Our starting design was a nanobody against a lipocalin-like domain-containing protein from Flavobacteriaceae, possibly just one domain of it. Every structure and binding outcome here came from computation, and none was measured.

The target: MKHIITISIIILTSCVGLKNVSNELAGKWECYHKELEDGTTKSTDLFSGEEFEYSCDGLIIELKSDFTGSESIGGITFEYKKNDSILNLGNRNYVIEKLTKTELVIRDYDSDGTNLSNFRQKFKKIE

The starting nanobody, numbered sequentially rather than by an antibody scheme: QVQLVESGGGLVQAGDSLRLSCAASGLTYYILIMGWFRQAPGREREFVASILRNGITSYGTDSVKGRFAISRDNAKNTMYLQMNSLKPEDTAVYYCAALVESFLLGDGLYWGQGTQVTVSS

Backbone model:
Amino acid sequence: MKHIITISIIILTSCVGLKNVSNELAGKWECYHKELEDGTTKSTDLFSGEEFEYSCDGLIIELKSDFTGSESIGGITFEYKKNDSILNLGNRNYVIEKLTKTELVIRDYDSDGTNLSNFRQKFKKIE
Amino acid sequence: QVQLVESGGGLVQAGDSLRLSCAASGLTYYILIMGWFRQAPGREREFVASILRNGITSYGTDSVKGRFAISRDNAKNTMYLQMNSLKPEDTAVYYCAALVESFLLGDGLYWGQGTQVTVSS
Repeated sequence: MKHIITISIIILTSCVGLKNVSNELAGKWECYHKELEDGTTKSTDLFSGEEFEYSCDGLIIELKSDFTGSESIGGITFEYKKNDSILNLGNRNYVIEKLTKTELVIRDYDSDGTNLSNFRQKFKKIE
Repeated sequence: QVQLVESGGGLVQAGDSLRLSCAASGLTYYILIMGWFRQAPGREREFVASILRNGITSYGTDSVKGRFAISRDNAKNTMYLQMNSLKPEDTAVYYCAALVESFLLGDGLYWGQGTQVTVSS
């Protein structure tokens, strides 16, 4: 006798959750703004000590419904997953601060303190 | 992972020119900043020049800025330091460095092994 009959409720909840977010993450997203998590847009070149402005550098990401994606800078493909507000893109973790049909705002989630800088990045959906 | 390999050092005379190269391999698309540092015997490592991915450059001192030029060939993943009008005080081990910031991967600071530049009077 399997106690897995309650799995049907959990599985249905997971499927409904995935359907409820279908098309929200899926699509092409263009970065239009990048800032440090405190809201400042200038940083210090670690080598020179000179200030510079952060830029999205033309970053476009494509997120597919099969939980794979690609990014425009290097043409690199990756896997992604979402667990509540945490979004893992490849080896980097983010908090979703906003997700609508047209806008995605993510902030670095650096729980182990290994990032040199932590950013907020804002994307608009373009496809 | 990024690996950096310097080349082009050597023994030259005061007034000569020398071009250093730094070849990058690995996850080079995410290199935000590349730079040159140098260390003379008994001295701390000092900043010489840096170049951002978008081509913005910085130099450590006005003396270096007037004589040295940093450049970057993204297609070859190679950074250069053109050193003109060399002086004995430019004698040092020159190190290539790269700062990686990646939307998908962890950040990192990477160093090359160094290349010796010796300027005789």

In CDR3, F103 and L104 lay against largely hydrophobic target strands, including L89, while D107 formed a salt bridge with target R92. Binder I33, F37, F47, S50, A97 and L109 gathered around the target's own F47, a loop residue. Binder Y30 hydrogen-bonded to target E71, and binder R53 paired with target D57. Each trial mutated the best design so far, which we'll call the reference.

## Trial 1: Y29W and D107Y

With Y29W in CDR1 and D107Y in CDR3, predicted binding was essentially unchanged. The tryptophan kept its contact with target G74 and reached I73. The tyrosine gave up aspartate's salt bridge and hydrogen bonds, resting instead against target L116, S117 and F119. New packing may have offset the lost polar contacts, and we kept the starting design.

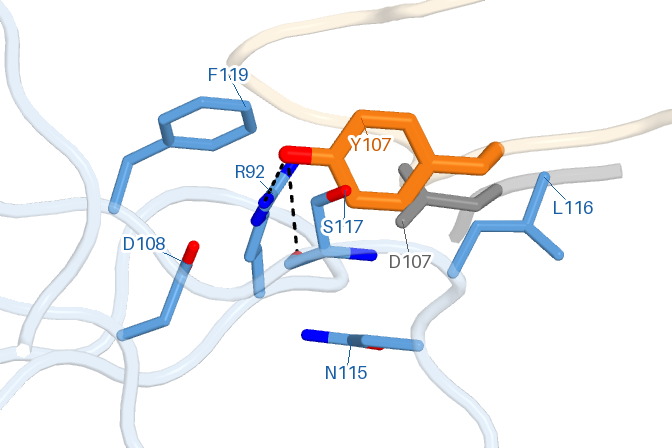
D107Y beside target R92, L116, S117 and F119, with the old side chain gray, the new one orange and the target's residues blue. These views use one predicted model apiece and draw its polar contacts as dashes; a bond that most other predictions lack is treated as absent in the text.

## Trial 2: G35M

G35M, in CDR1, made predicted binding far weaker. The glycine had only grazed target F47, and the methionine variant could not be placed with confidence. Probably a side chain here crowded the space that the target's ring needed.

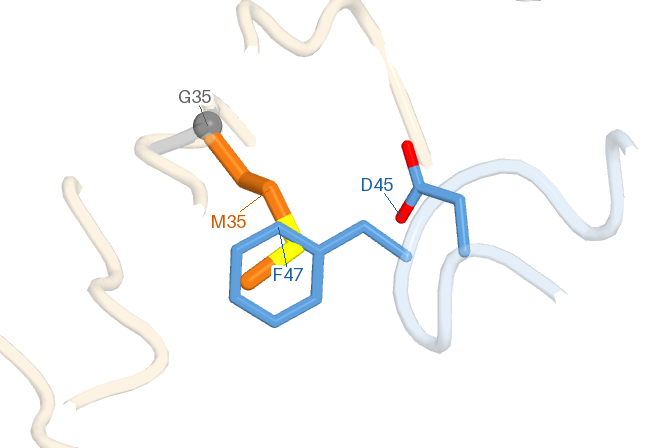
G35M laid onto the earlier pose, near target D45 and F47.

## Trial 3: F103I and D107E

The modelled interface improved with F103I and D107E, both in CDR3. The smaller isoleucine stayed against target L59, I61, L89, Y94 and F123 but let go of I106 and Q121. The glutamate lacked the salt bridge to target R92, but it hydrogen-bonded to both the side chain and backbone of S117 and reached F119. Its extra length may have suited that loop, though we can't divide the credit. This became the reference.

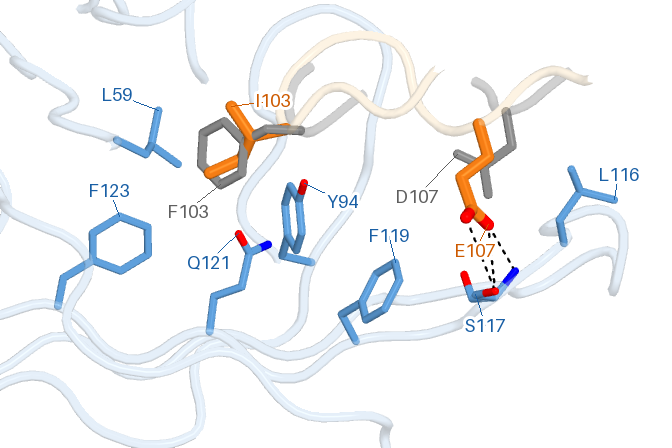
F103I and D107E among target L59, Y94, L116, S117, F119 and F123.

## Trial 4: S58I and S102A

Pairing S58I in CDR2 with S102A in CDR3 sent computed binding sharply down, and no reliable pose emerged. S58 had sat at the fringe of target S48 and E50. S102 had bonded to target R92 through the backbone, which alanine could also do, so the old contacts don't readily explain this loss.

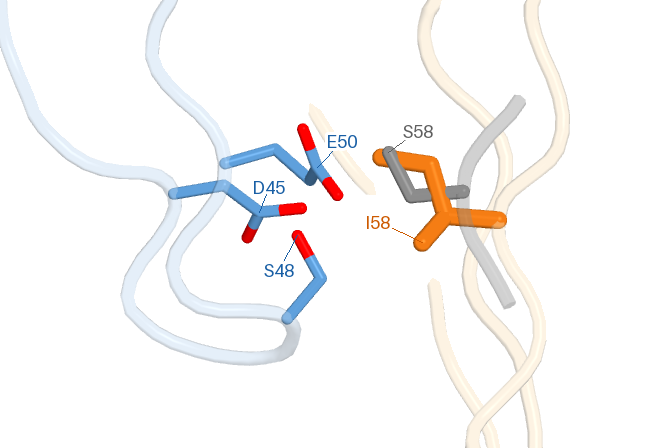
S58I near target D45, S48 and E50.

## Trial 5: Y29S and L52K

Y29S in CDR1 with L52K in CDR2 gave a better predicted binder. The serine largely withdrew from target I73 and G74, where tyrosine had packed. The lysine kept leucine's contact with target F52 and added a salt bridge to D45. A long carbon chain with a positive tip plausibly suited these aromatic and acidic neighbours, although neither mutation was tried alone. Both went into the new reference.

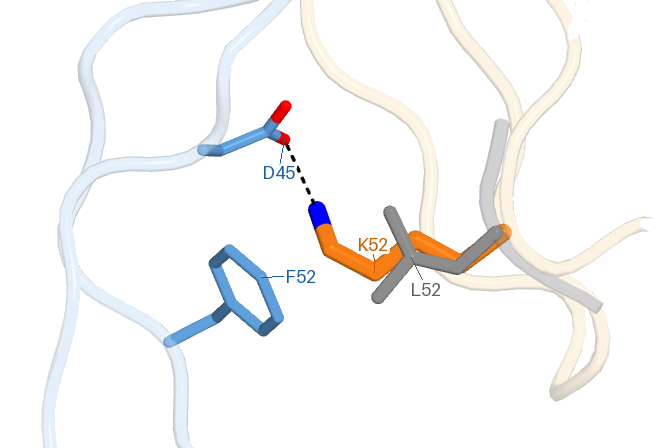
L52K with target D45 and F52.

## Trial 6: Y30F and K52N

Y30F in CDR1 and K52N in CDR2 were expected to hurt badly. Phenylalanine preserved the packing on target E71, I73, G74 and I76 but had no hydroxyl to bond with E71. The short, neutral asparagine lost lysine's hold on target D45 and F52, and the salt bridge from binder R53 to target D57 went too. Any of these losses may have contributed.

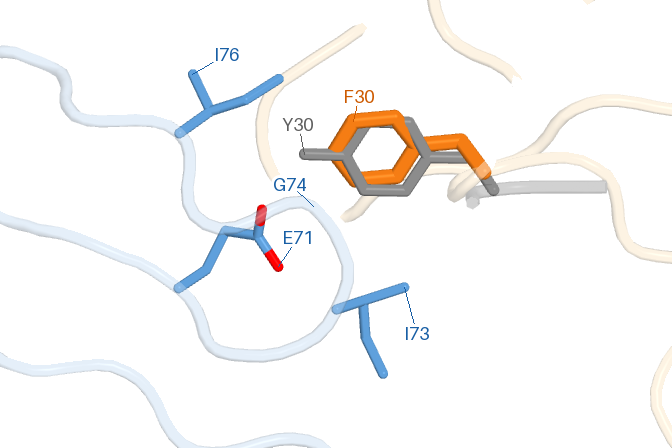
Y30F against target E71, I73, G74 and I76.

## Trial 7: L105D

Computed binding held about level with L105D in CDR3. Leucine had leaned on target N91, and aspartate hydrogen-bonded to it instead. That polar loop residue apparently accepted either kind of partner. The reference stayed.

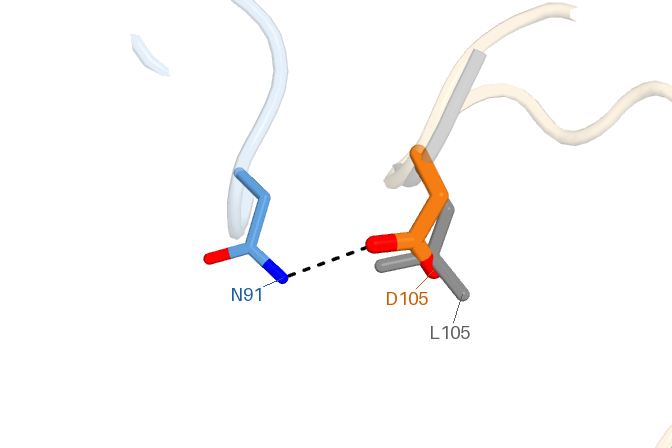
L105D next to target N91.

## Trial 8: L105E and G108N

The CDR3 pair L105E and G108N also left predicted binding much as it was. Glutamate traded leucine's packing on target N91 for a glancing approach to N91 and R92. Asparagine, like the glycine before it, only brushed target L116. Neither found a firm partner, and neither was kept.

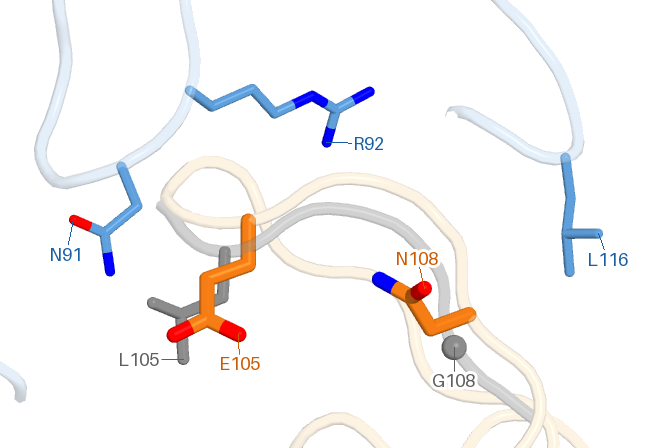
L105E and G108N near target N91, R92 and L116.

## Trial 9: I33E

With I33E in CDR1, predicted binding was stronger. Like isoleucine, the glutamate packed against target F47, but it also brought a negative charge close to target D45, which would ordinarily repel it. Binder K52 meanwhile lost contact with target F52. These contacts don't account for the gain, but E33 joined the reference.

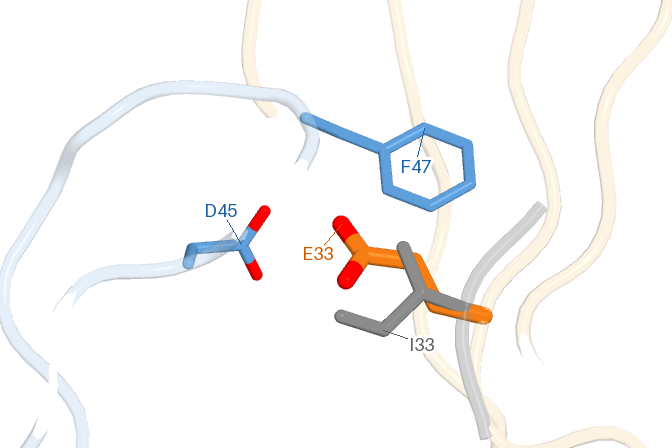
I33E beside target D45 and F47.

## Trial 10: Y30D and G35R

The modelled interface deteriorated severely with Y30D and G35R, both in CDR1, leaving no trustworthy pose. Aspartate removed the ring that had covered target I73, G74 and I76, and offered an acid where tyrosine had bonded to acidic E71. Arginine added bulk beside target F47, as methionine had. Either could have been enough.

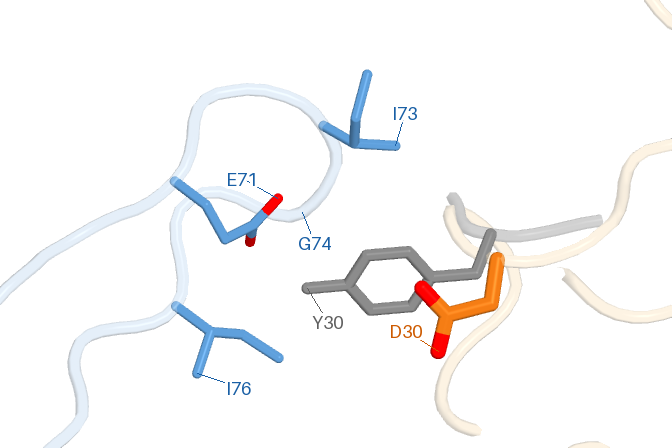
Y30D laid onto the earlier pose, with target E71, I73, G74 and I76.

## Trial 11: K52F and L105E

K52F in CDR2 plus L105E in CDR3 made a poorer predicted binder. The phenylalanine lost lysine's salt bridge and made only faint contact with target D45 and F52. The glutamate packed on target N91, as leucine had, and added a hydrogen bond. Since acids at binder position 105 had been tolerated before, the missing lysine was the likelier cause.

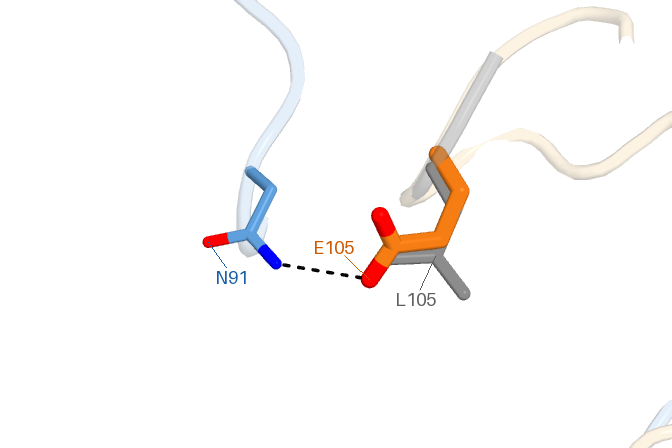
L105E alongside target N91.

## Trial 12: G35E and S58D

Computed binding fell steeply with G35E in CDR1 and S58D in CDR2, and the pose was uncertain. In the reference, S58 hydrogen-bonded to target E50, so aspartate may have turned an attraction into a repulsion. Glutamate again put a side chain where glycine had left room beside target F47.

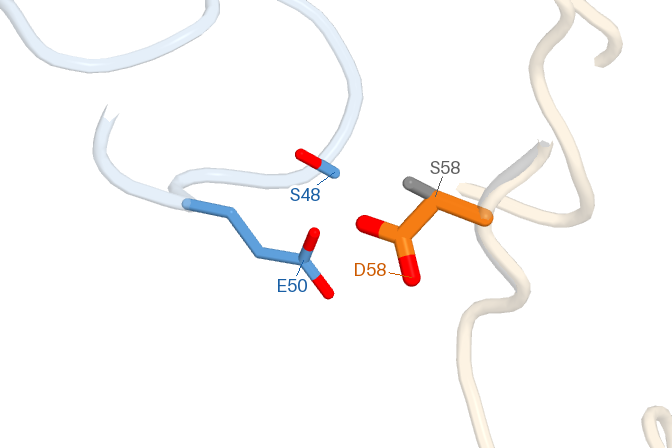
S58D laid onto the earlier pose, near target S48 and E50.

## Trial 13: L27N and L104K

L27N in CDR1 and L104K in CDR3 yielded a far poorer predicted binder, with no dependable placement. L27 had only skimmed target I76. L104, however, had nestled among target E71, I76, F78 and L89 while its backbone paired with N91 and R92. A charge in that mostly greasy site was probably costly, though the mutations weren't separated.

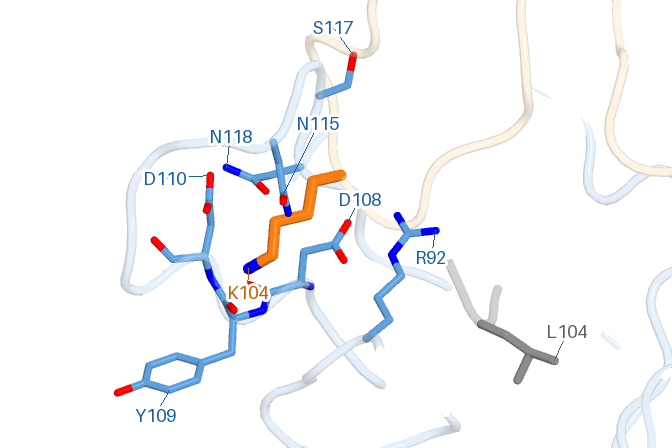
L104K laid onto the earlier pose, with target R92, D108, Y109, D110, N115 and S117.

## Trial 14: G35E and I103T

Predicted binding was much weaker with G35E in CDR1 and I103T in CDR3, and the nanobody adopted a different pose. The glutamate found no lasting partner. Isoleucine had packed on target L59, E71 and Y94, whereas the smaller, polar threonine merely approached K34 and Y94. Every replacement of binder G35 had accompanied a large loss, so we can't single out threonine.

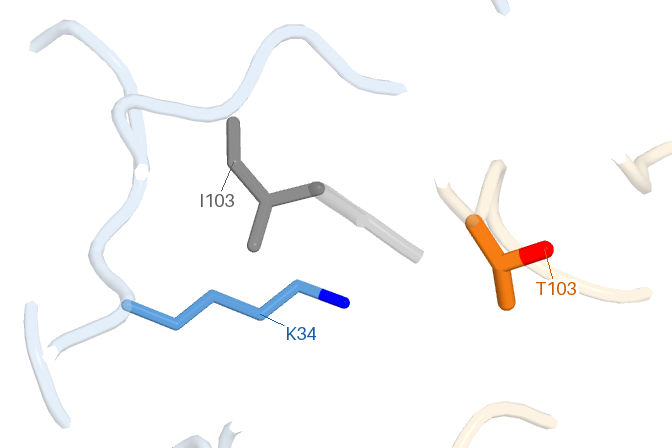
I103T near target K34, with the old binder laid onto the new pose.

## Trial 15: L105E and G108K

Computed binding went up with L105E and G108K in CDR3. Glutamate kept leucine's packing on target N91 and added a hydrogen bond there, along with a backbone bond to R92. Where glycine had no steady contact, lysine lay against target T114 and hydrogen-bonded to N115. Its reach may have helped secure that loop, but it was never tried alone. The pair became the reference.

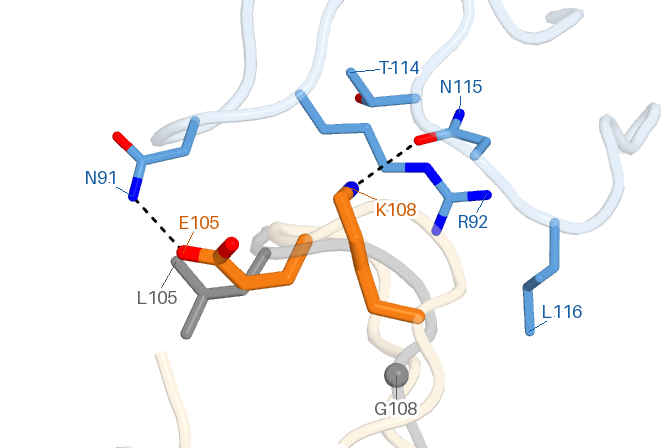
L105E and G108K with target N91, R92, T114, N115 and L116.

## What the target wants

That last reference was the best design overall, a far better predicted binder than the start, with a confidently modelled interface. It carried Y29S, I33E, L52K, F103I, L105E, D107E and G108K.

The final sequence: QVQLVESGGGLVQAGDSLRLSCAASGLTSYILEMGWFRQAPGREREFVASIKRNGITSYGTDSVKGRFAISRDNAKNTMYLQMNSLKPEDTAVYYCAALVESILEGEKLYWGQGTQVTVSS

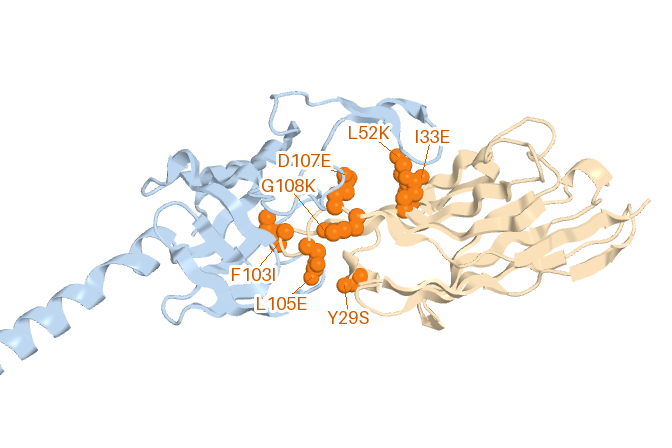
The final complex, with the target pale blue, the binder pale orange and side chains that differ from the start as orange spheres.

The predictions favored hydrophobic residues at binder positions 103 and 104, here isoleucine and leucine, against the target's strands, with backbone bonds to N91, R92 and Y94. Around them they favored long polar side chains: binder E105 at target N91, E107 at S117 and K108 at N115. Binder E101 ended up paired with target K34 and R92.

Elsewhere, the favored design enclosed target F47 with binder E33, F37, F47, S50, A97 and L109, and met the target's acids with binder K52 at D45, R53 at D57 and the Y30 hydroxyl at E71. Binder position 29 did not seem to need a ring.

The clearest thing to avoid was replacing binder G35. Less certainly, because these mutations came in pairs, the predictions argued against losing the binder's Y30, K52 or S58, or putting threonine at 103 or lysine at 104.